# Side-chain changes in a nanobody against an anti-sigma factor antagonist

The starting design was a nanobody modelled against the helices and loops of a cyanobacterial anti-sigma factor antagonist.

Target sequence: MSSAIKVIQPSGILDGNQAGQFRQEIAEAVQGGSEVIIVDFQNVTFMDSSGLGALVLSLKTVRSAGGKLLICSINDQIKMLFELTDMERVFEIFDNREELEQKILES

Starting nanobody: EVQLVESGGGLVQPGGSLTLSCAASGFTFSDYSMAWYRQAPGKKRELVAFIFTDGRTHYMDSVKGRFTISRDNAKNSVYLQMNSLRAEDTAVYYCAAYDTSGNLLSWGQGTLVTVSS

Backbone model:
Amino acid sequence: MSSAIKVIQPSGILDGNQAGQFRQEIAEAVQGGSEVIIVDFQNVTFMDSSGLGALVLSLKTVRSAGGKLLICSINDQIKMLFELTDMERVFEIFDNREELEQKILES
Amino acid sequence: EVQLVESGGGLVQPGGSLTLSCAASGFTFSDYSMAWYRQAPGKKRELVAFIFTDGRTHYMDSVKGRFTISRDNAKNSVYLQMNSLRAEDTAVYYCAAYDTSGNLLSWGQGTLVTVSS
């Protein structure tokens, strides 16, 4: 049961330099059998359009495998990026991990 | 009182250059990352350039090689040097300050840049 949920917690700056490693971590979690992948942004201070692109591609990878990708703990800079690109409608975004985990239990 | 005041906007011909300035007060400038955003008529605001407290920079793809963000901590100021201006660069340009965790402190009022022949 718990092996079906994977938490990925990138740190620092999520940009073009980090995009490949982030996508690889997602792909490995999917290949390892994870059904729900949580991306916890608590330690991410800045994300640019390349980082957002990597997140979108990761969402497609997870959905193609039949899984869910959930997001929590984004800061104001990242929230602005989602809002200005209309991506808040594409992702399920929670204020923090506790709220997200409560939602998983209710489903 | 936290203030960010942009200046340097104006009318310029395609291919021209402008330098935008943003003067900051009311906070410890060197502890904050600074950004330039722009908003064209009928469009959403977009990040143009970002400069971290250590001087590292990021740019949107369409302005790379044409725009340069810089900061002068002694003058509490951030700048945007805009070269090779195009009609699509026409927008109101806004200055913003973020703490080191990426949370917004404040926005400026904006300065208008019009690129037109």
């Amino acid at each position: 049961m718990s092996s079906a949920i994977k938490v990925i917690q990138p740190s620092g700056i999520l940009d073009g330099n980090q995009a490949g490693q982030f996508r690889q971590e997602i792909a490995e979690a999917v290949q390892g059998g994870s059904e729900v992948i949580i991306v916890d942004f608590q330690n991410v201070t800045f994300m640019d359009s390349s980082g957002l692109g990597a997140l979108v591609l990761s969402l497609k990878t997870v959905r193609s495998a039949g899984g869910k990708l959930l997001i929590c703990s984004i800061n104001d800079q990242i929230k602005m990026l989602f809002e200005l690109t209309d991506m808040e409608r594409v992702f399920e975004i929670f204020d923090n991990r506790e709220e997200l985990e409560q939602k998983i239990l209710e489903s | 009182e936290v203030q960010l005041v942009e200046s340097g906007g104006g009318l310029v011909q395609p291919g021209g250059s402008l330098t935008l300035s943003c003067a900051a007060s009311g906070f410890t400038f060197s502890d904050y990352s600074m950004a330039w955003y722009r908003q064209a008529p009928g469009k959403k605001r977009e990040l143009v350039a970002f400069i971290f407290t250590d001087g590292r920079t990021h740019y949107m793809d369409s302005v790379k090689g044409r725009f340069t963000i810089s900061r002068d901590n002694a003058k509490n100021s951030v700048y945007l040097q805009m070269n090779s201006l195009r009609a699509e660069d026409t927008a109101v340009y806004y200055c913003a300050a973020y703490d080191t965790s990426g949370n917004l402190l404040s926005w400026g009022q904006g300065t208008l840049v019009t690129v037109s022949s």

Residues are numbered sequentially along each chain, without an antibody numbering scheme. The nanobody's second binding loop, CDR2, lay against target residues I13, F46 and D48. Its third, CDR3, ran along the target's N75, D76 and Q77, while its framework met the target's F46, M80, E83, L84 and D86.

All structures and outcomes here were computed rather than measured. Each mutant was compared with the working design, the best so far, and a change was carried forward only where stated.

## F50→V

F50 in CDR2 rested against the target's F46. With valine there, predicted binding was weaker. The mutant had no reliable pose, perhaps because a short branched side chain could not replace the contact between two aromatic rings.

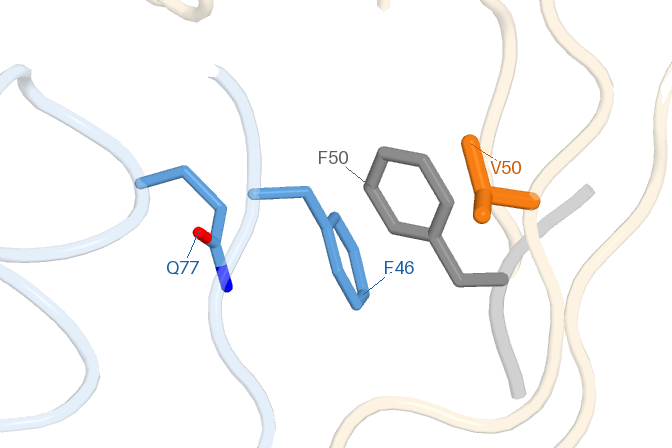
F50→V near target F46 and Q77, with the old side chain gray, the new one orange and target residues blue. In every panel, a dashed line is a polar contact in that particular model; some don't hold up in repeat predictions, and the text doesn't count them.

## H58→G

H58 in CDR2 touched the target's F46 and hydrogen-bonded to its D48. The glycine mutant ranked worse and could not be placed with confidence. Removing the side chain presumably gave up both interactions.

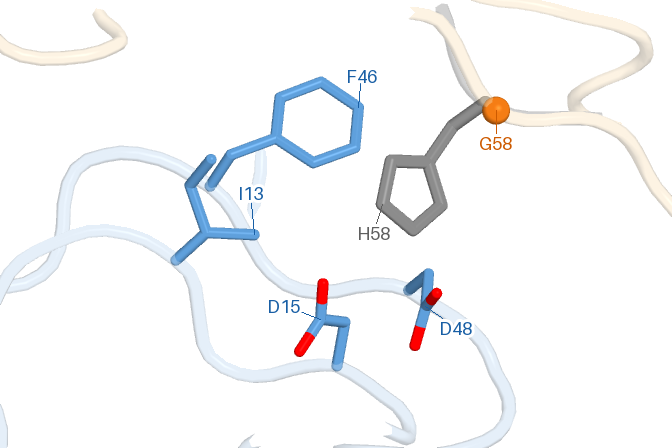
H58→G near target I13, D15, F46 and D48.

## G102→R

In CDR3, G102 shared a backbone-to-backbone hydrogen bond with target Q77. Arginine was expected to reduce affinity. Its pose was uncertain, but such a close backbone approach may leave little room for a side chain.

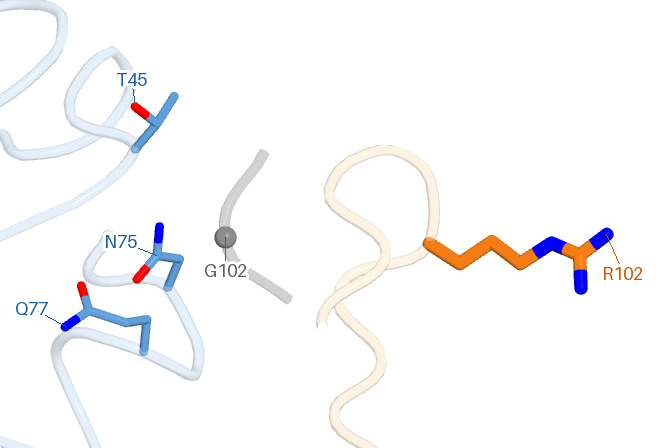
G102→R laid onto the working design's pose, near target T45, N75 and Q77.

## R56→Y

R56 in CDR2 only grazed target I13. Tyrosine strengthened predicted binding and entered the working design. Its ring settled against I13, although the nanobody's K44 lost a hydrogen bond to the backbone of target E83. Removing a charge beside a nonpolar residue could have helped.

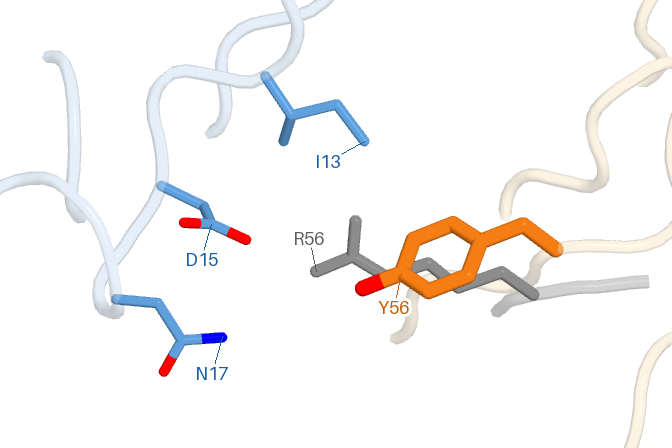
R56→Y near target I13, D15 and N17.

## L104→Y

L104 in CDR3 leaned on target D76 and hydrogen-bonded to it through the backbone. With tyrosine, the nanobody was far less likely to bind, by the model. No dependable pose emerged; the long, rigid side chain may have fitted poorly.

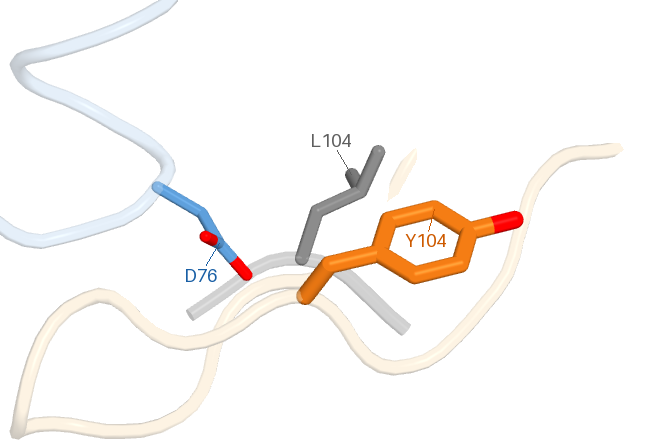
L104→Y beside target D76.

## H58→M

The nanobody's H58 now touched target D15, F46 and D48, still hydrogen-bonding to the last. Methionine ranked far worse, and its placement was unresolved. A flexible, nonpolar chain probably could not imitate histidine's flat, polar ring.

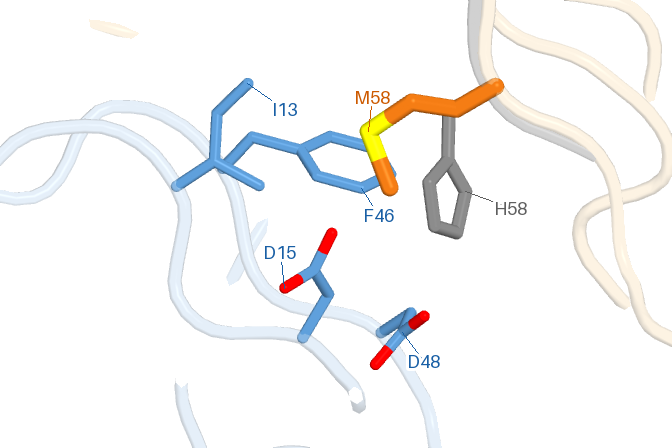
H58→M laid onto the working design's pose, near target I13, D15, F46 and D48.

## Y98→F

Y98 in CDR3 lay against target Q77. Phenylalanine, which lacks only the hydroxyl, was predicted to stabilize the complex and was kept. The ring now met target M80 as well as Q77, and plausibly suited methionine's nonpolar surface better. Elsewhere, nanobody K44 regained its bond to target E83, while nanobody R45 lost contact with target L84 and nanobody G102 lost a backbone bond to target D76.

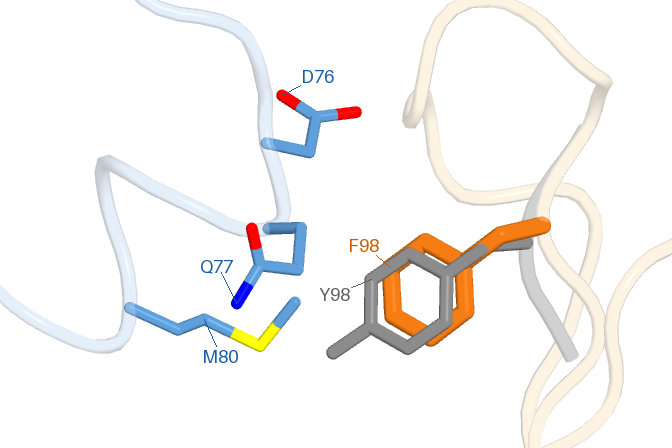
Y98→F near target D76, Q77 and M80.

## H58→V

In this working design, H58 contacted target F46 and D48 without the earlier hydrogen bond. Valine made predicted binding much weaker and left the pose in doubt. Histidine's value therefore seemed to extend beyond that bond, perhaps to its shape.

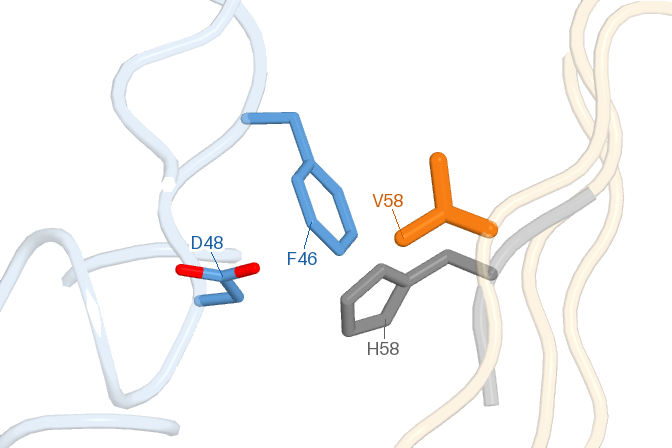
H58→V near target F46 and D48.

## L104→A

Alanine shortened the nanobody's L104, which touched and backbone-bonded to target D76. The mutant ranked far worse. Both interactions persisted, so the contacts alone did not explain this; leucine's bulk may have supported the loop.

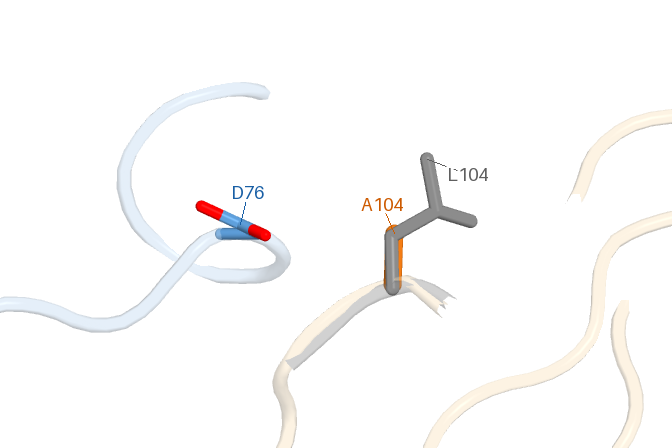
L104→A beside target D76.

## G102→Y

Tyrosine replaced the nanobody's G102, the backbone partner of target Q77. This was predicted to destabilize the complex greatly. No trustworthy pose was found, consistent with a large ring crowding the loop or altering its bend.

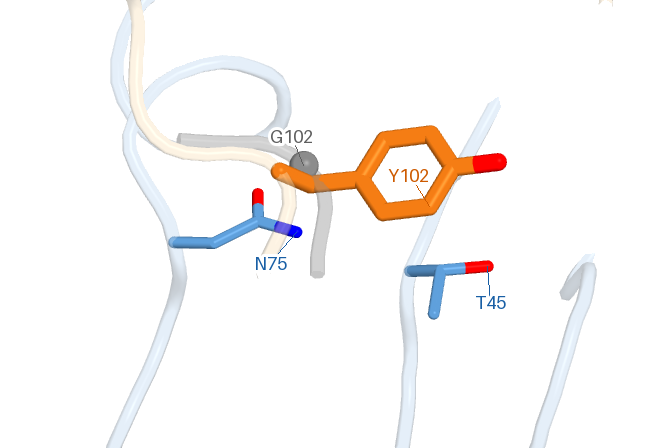
G102→Y laid onto the working design's pose, near target T45 and N75.

## S101→G

S101 in CDR3 hydrogen-bonded through its backbone to target N75. By the model, the glycine mutant was less likely to bind. The bond survived, leaving the cause unclear, though glycine may have loosened the loop.

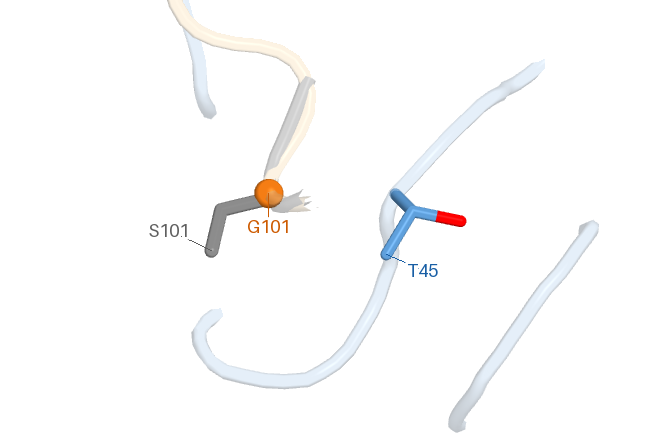
S101→G near target T45.

## N103→I

N103 in CDR3 sat against target D76 and hydrogen-bonded to that residue's backbone. Isoleucine was expected to reduce affinity sharply. The mutant could not be reliably positioned, possibly because isoleucine, though similar in size, has no side-chain amide to make that bond.

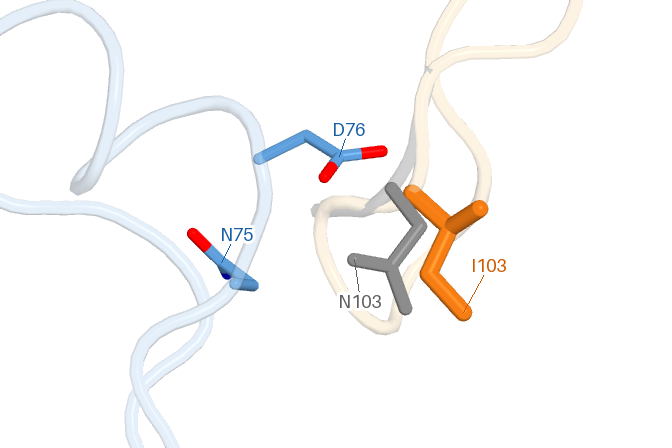
N103→I laid onto the working design's pose, near target N75 and D76.

## L104→H

Histidine took the place of the nanobody's L104 against target D76. Predicted binding was weaker, although the packing and backbone bond remained and a contact with target M80 appeared. Histidine may have supplied some of leucine's bulk without its nonpolar character.

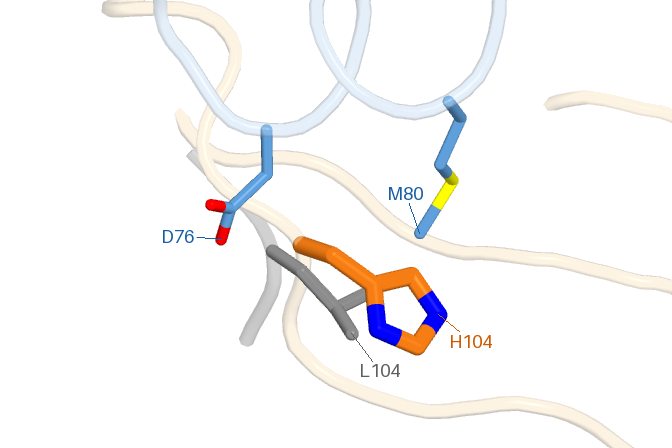
L104→H near target D76 and M80.

## L104→G

Glycine removed the side chain of the nanobody's L104, which rested on target D76 and bonded to it through the backbone. Affinity was expected to fall steeply. The mutant had no convincing pose, perhaps because the loop lost leucine's support and became more flexible.

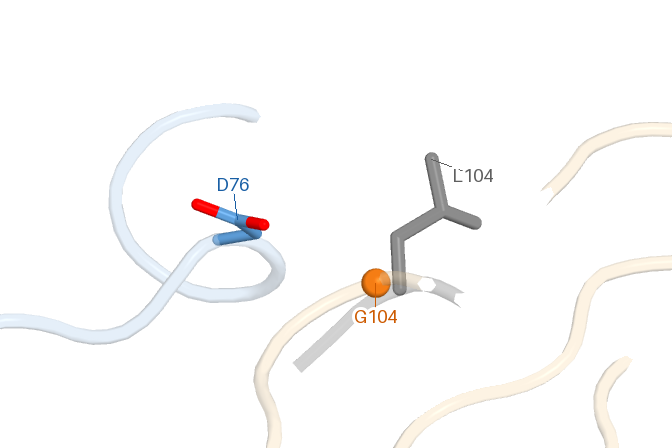
L104→G beside target D76.

## F52→H

F52 in CDR2 covered target I13 and F46. The histidine mutant ranked worse. It reached the same residues, but a smaller, more polar ring probably matched this hydrophobic patch less well.

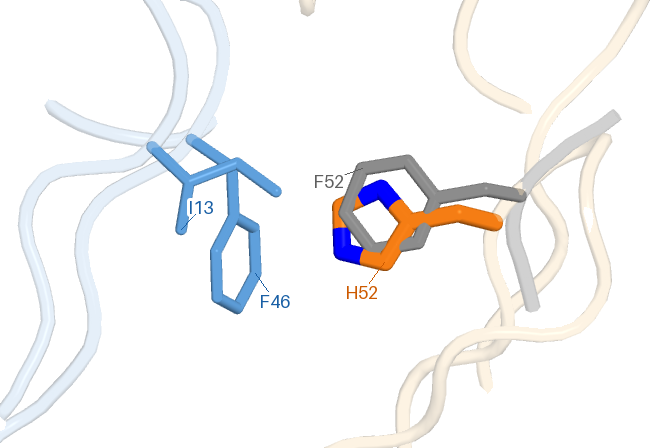
F52→H near target I13 and F46.

## T100→L

T100 in CDR3 made only glancing contact with target T45. Leucine left the nanobody much less likely to bind, by the model. The contact stayed marginal and offered no explanation; threonine may instead have helped shape the loop.

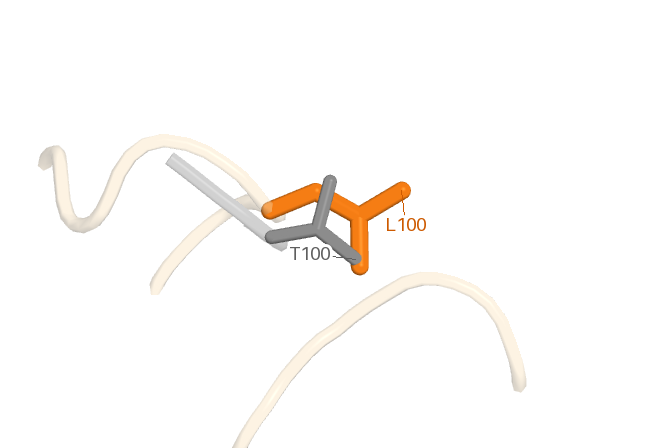
T100→L, with no target residue close enough to be drawn.

## G102→N

Asparagine added a polar side chain at the nanobody's G102, whose backbone paired with target Q77. The change was predicted to destabilize the complex. That pairing held, and asparagine even touched target T45 and hydrogen-bonded to its backbone. Glycine's conformational freedom may have mattered more than the added contacts.

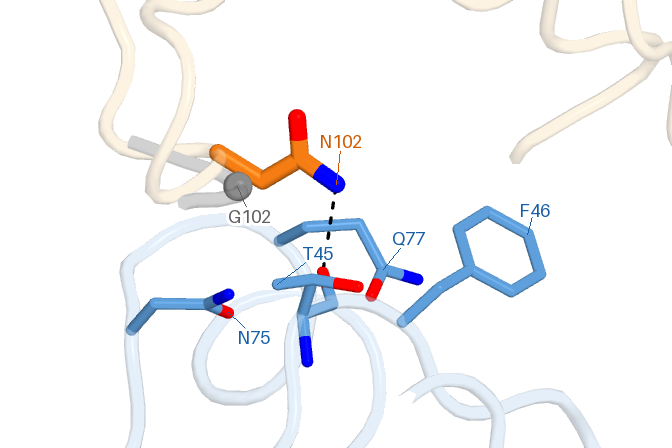
G102→N near target T45, F46, N75 and Q77.

## Y56→S

Y56 in CDR2 lay against target I13. Serine was expected to enhance affinity and joined the working design. It made no consistent contact with the target, so the contacts did not explain the gain. With serine ahead of tyrosine, and tyrosine ahead of arginine, this position may have suited a small, uncharged side chain.

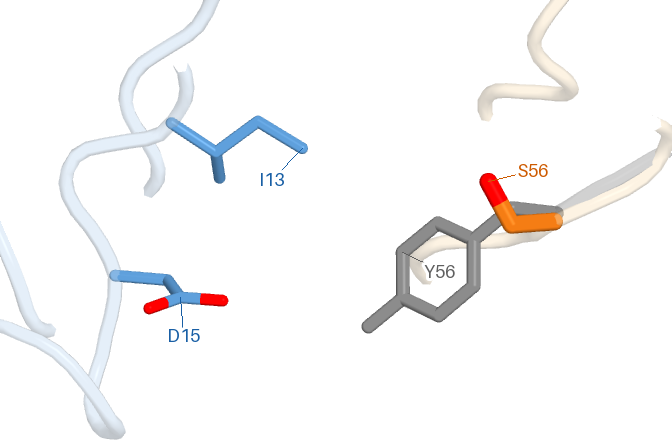
Y56→S near target I13 and D15.

## The design with R56→S and Y98→F

The best design overall carried R56→S and Y98→F. It ranked far better than the start, and its interface was predicted with confidence.

Final nanobody: EVQLVESGGGLVQPGGSLTLSCAASGFTFSDYSMAWYRQAPGKKRELVAFIFTDGSTHYMDSVKGRFTISRDNAKNSVYLQMNSLRAEDTAVYYCAAFDTSGNLLSWGQGTLVTVSS

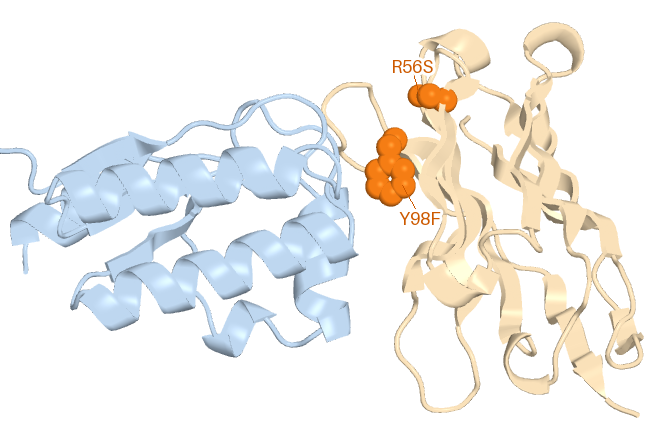
The final complex, with the target pale blue, the nanobody pale orange and the changed side chains, S56 and F98, as orange spheres.

## What this target wants from a binder

The predictions favored rings over the target's hydrophobic I13 and F46 patch: nanobody F50 against F46, F52 across both residues, and H58 between F46 and D48. Nearby, nanobody position 56 did best with a small, neutral serine. Against target Q77 and M80, phenylalanine was preferred to tyrosine at nanobody position 98.

Along target N75, D76 and Q77, the model favored a CDR3 held largely by backbone hydrogen bonds, with serine at 101, glycine at 102, asparagine's amide at 103 and a medium-sized, nonpolar leucine at 104. The framework also contributed, with Y37 and W107 on target M80 and K44 in a salt bridge with target D86, though these positions were never varied.

The predictions argued against removing the nanobody's rings at 50 and 58, making 52 more polar, adding a side chain at 102, shrinking 104 or giving it a ring, and placing branched hydrophobic residues at 100 or 103. Extra contacts alone were no assurance of stronger predicted binding.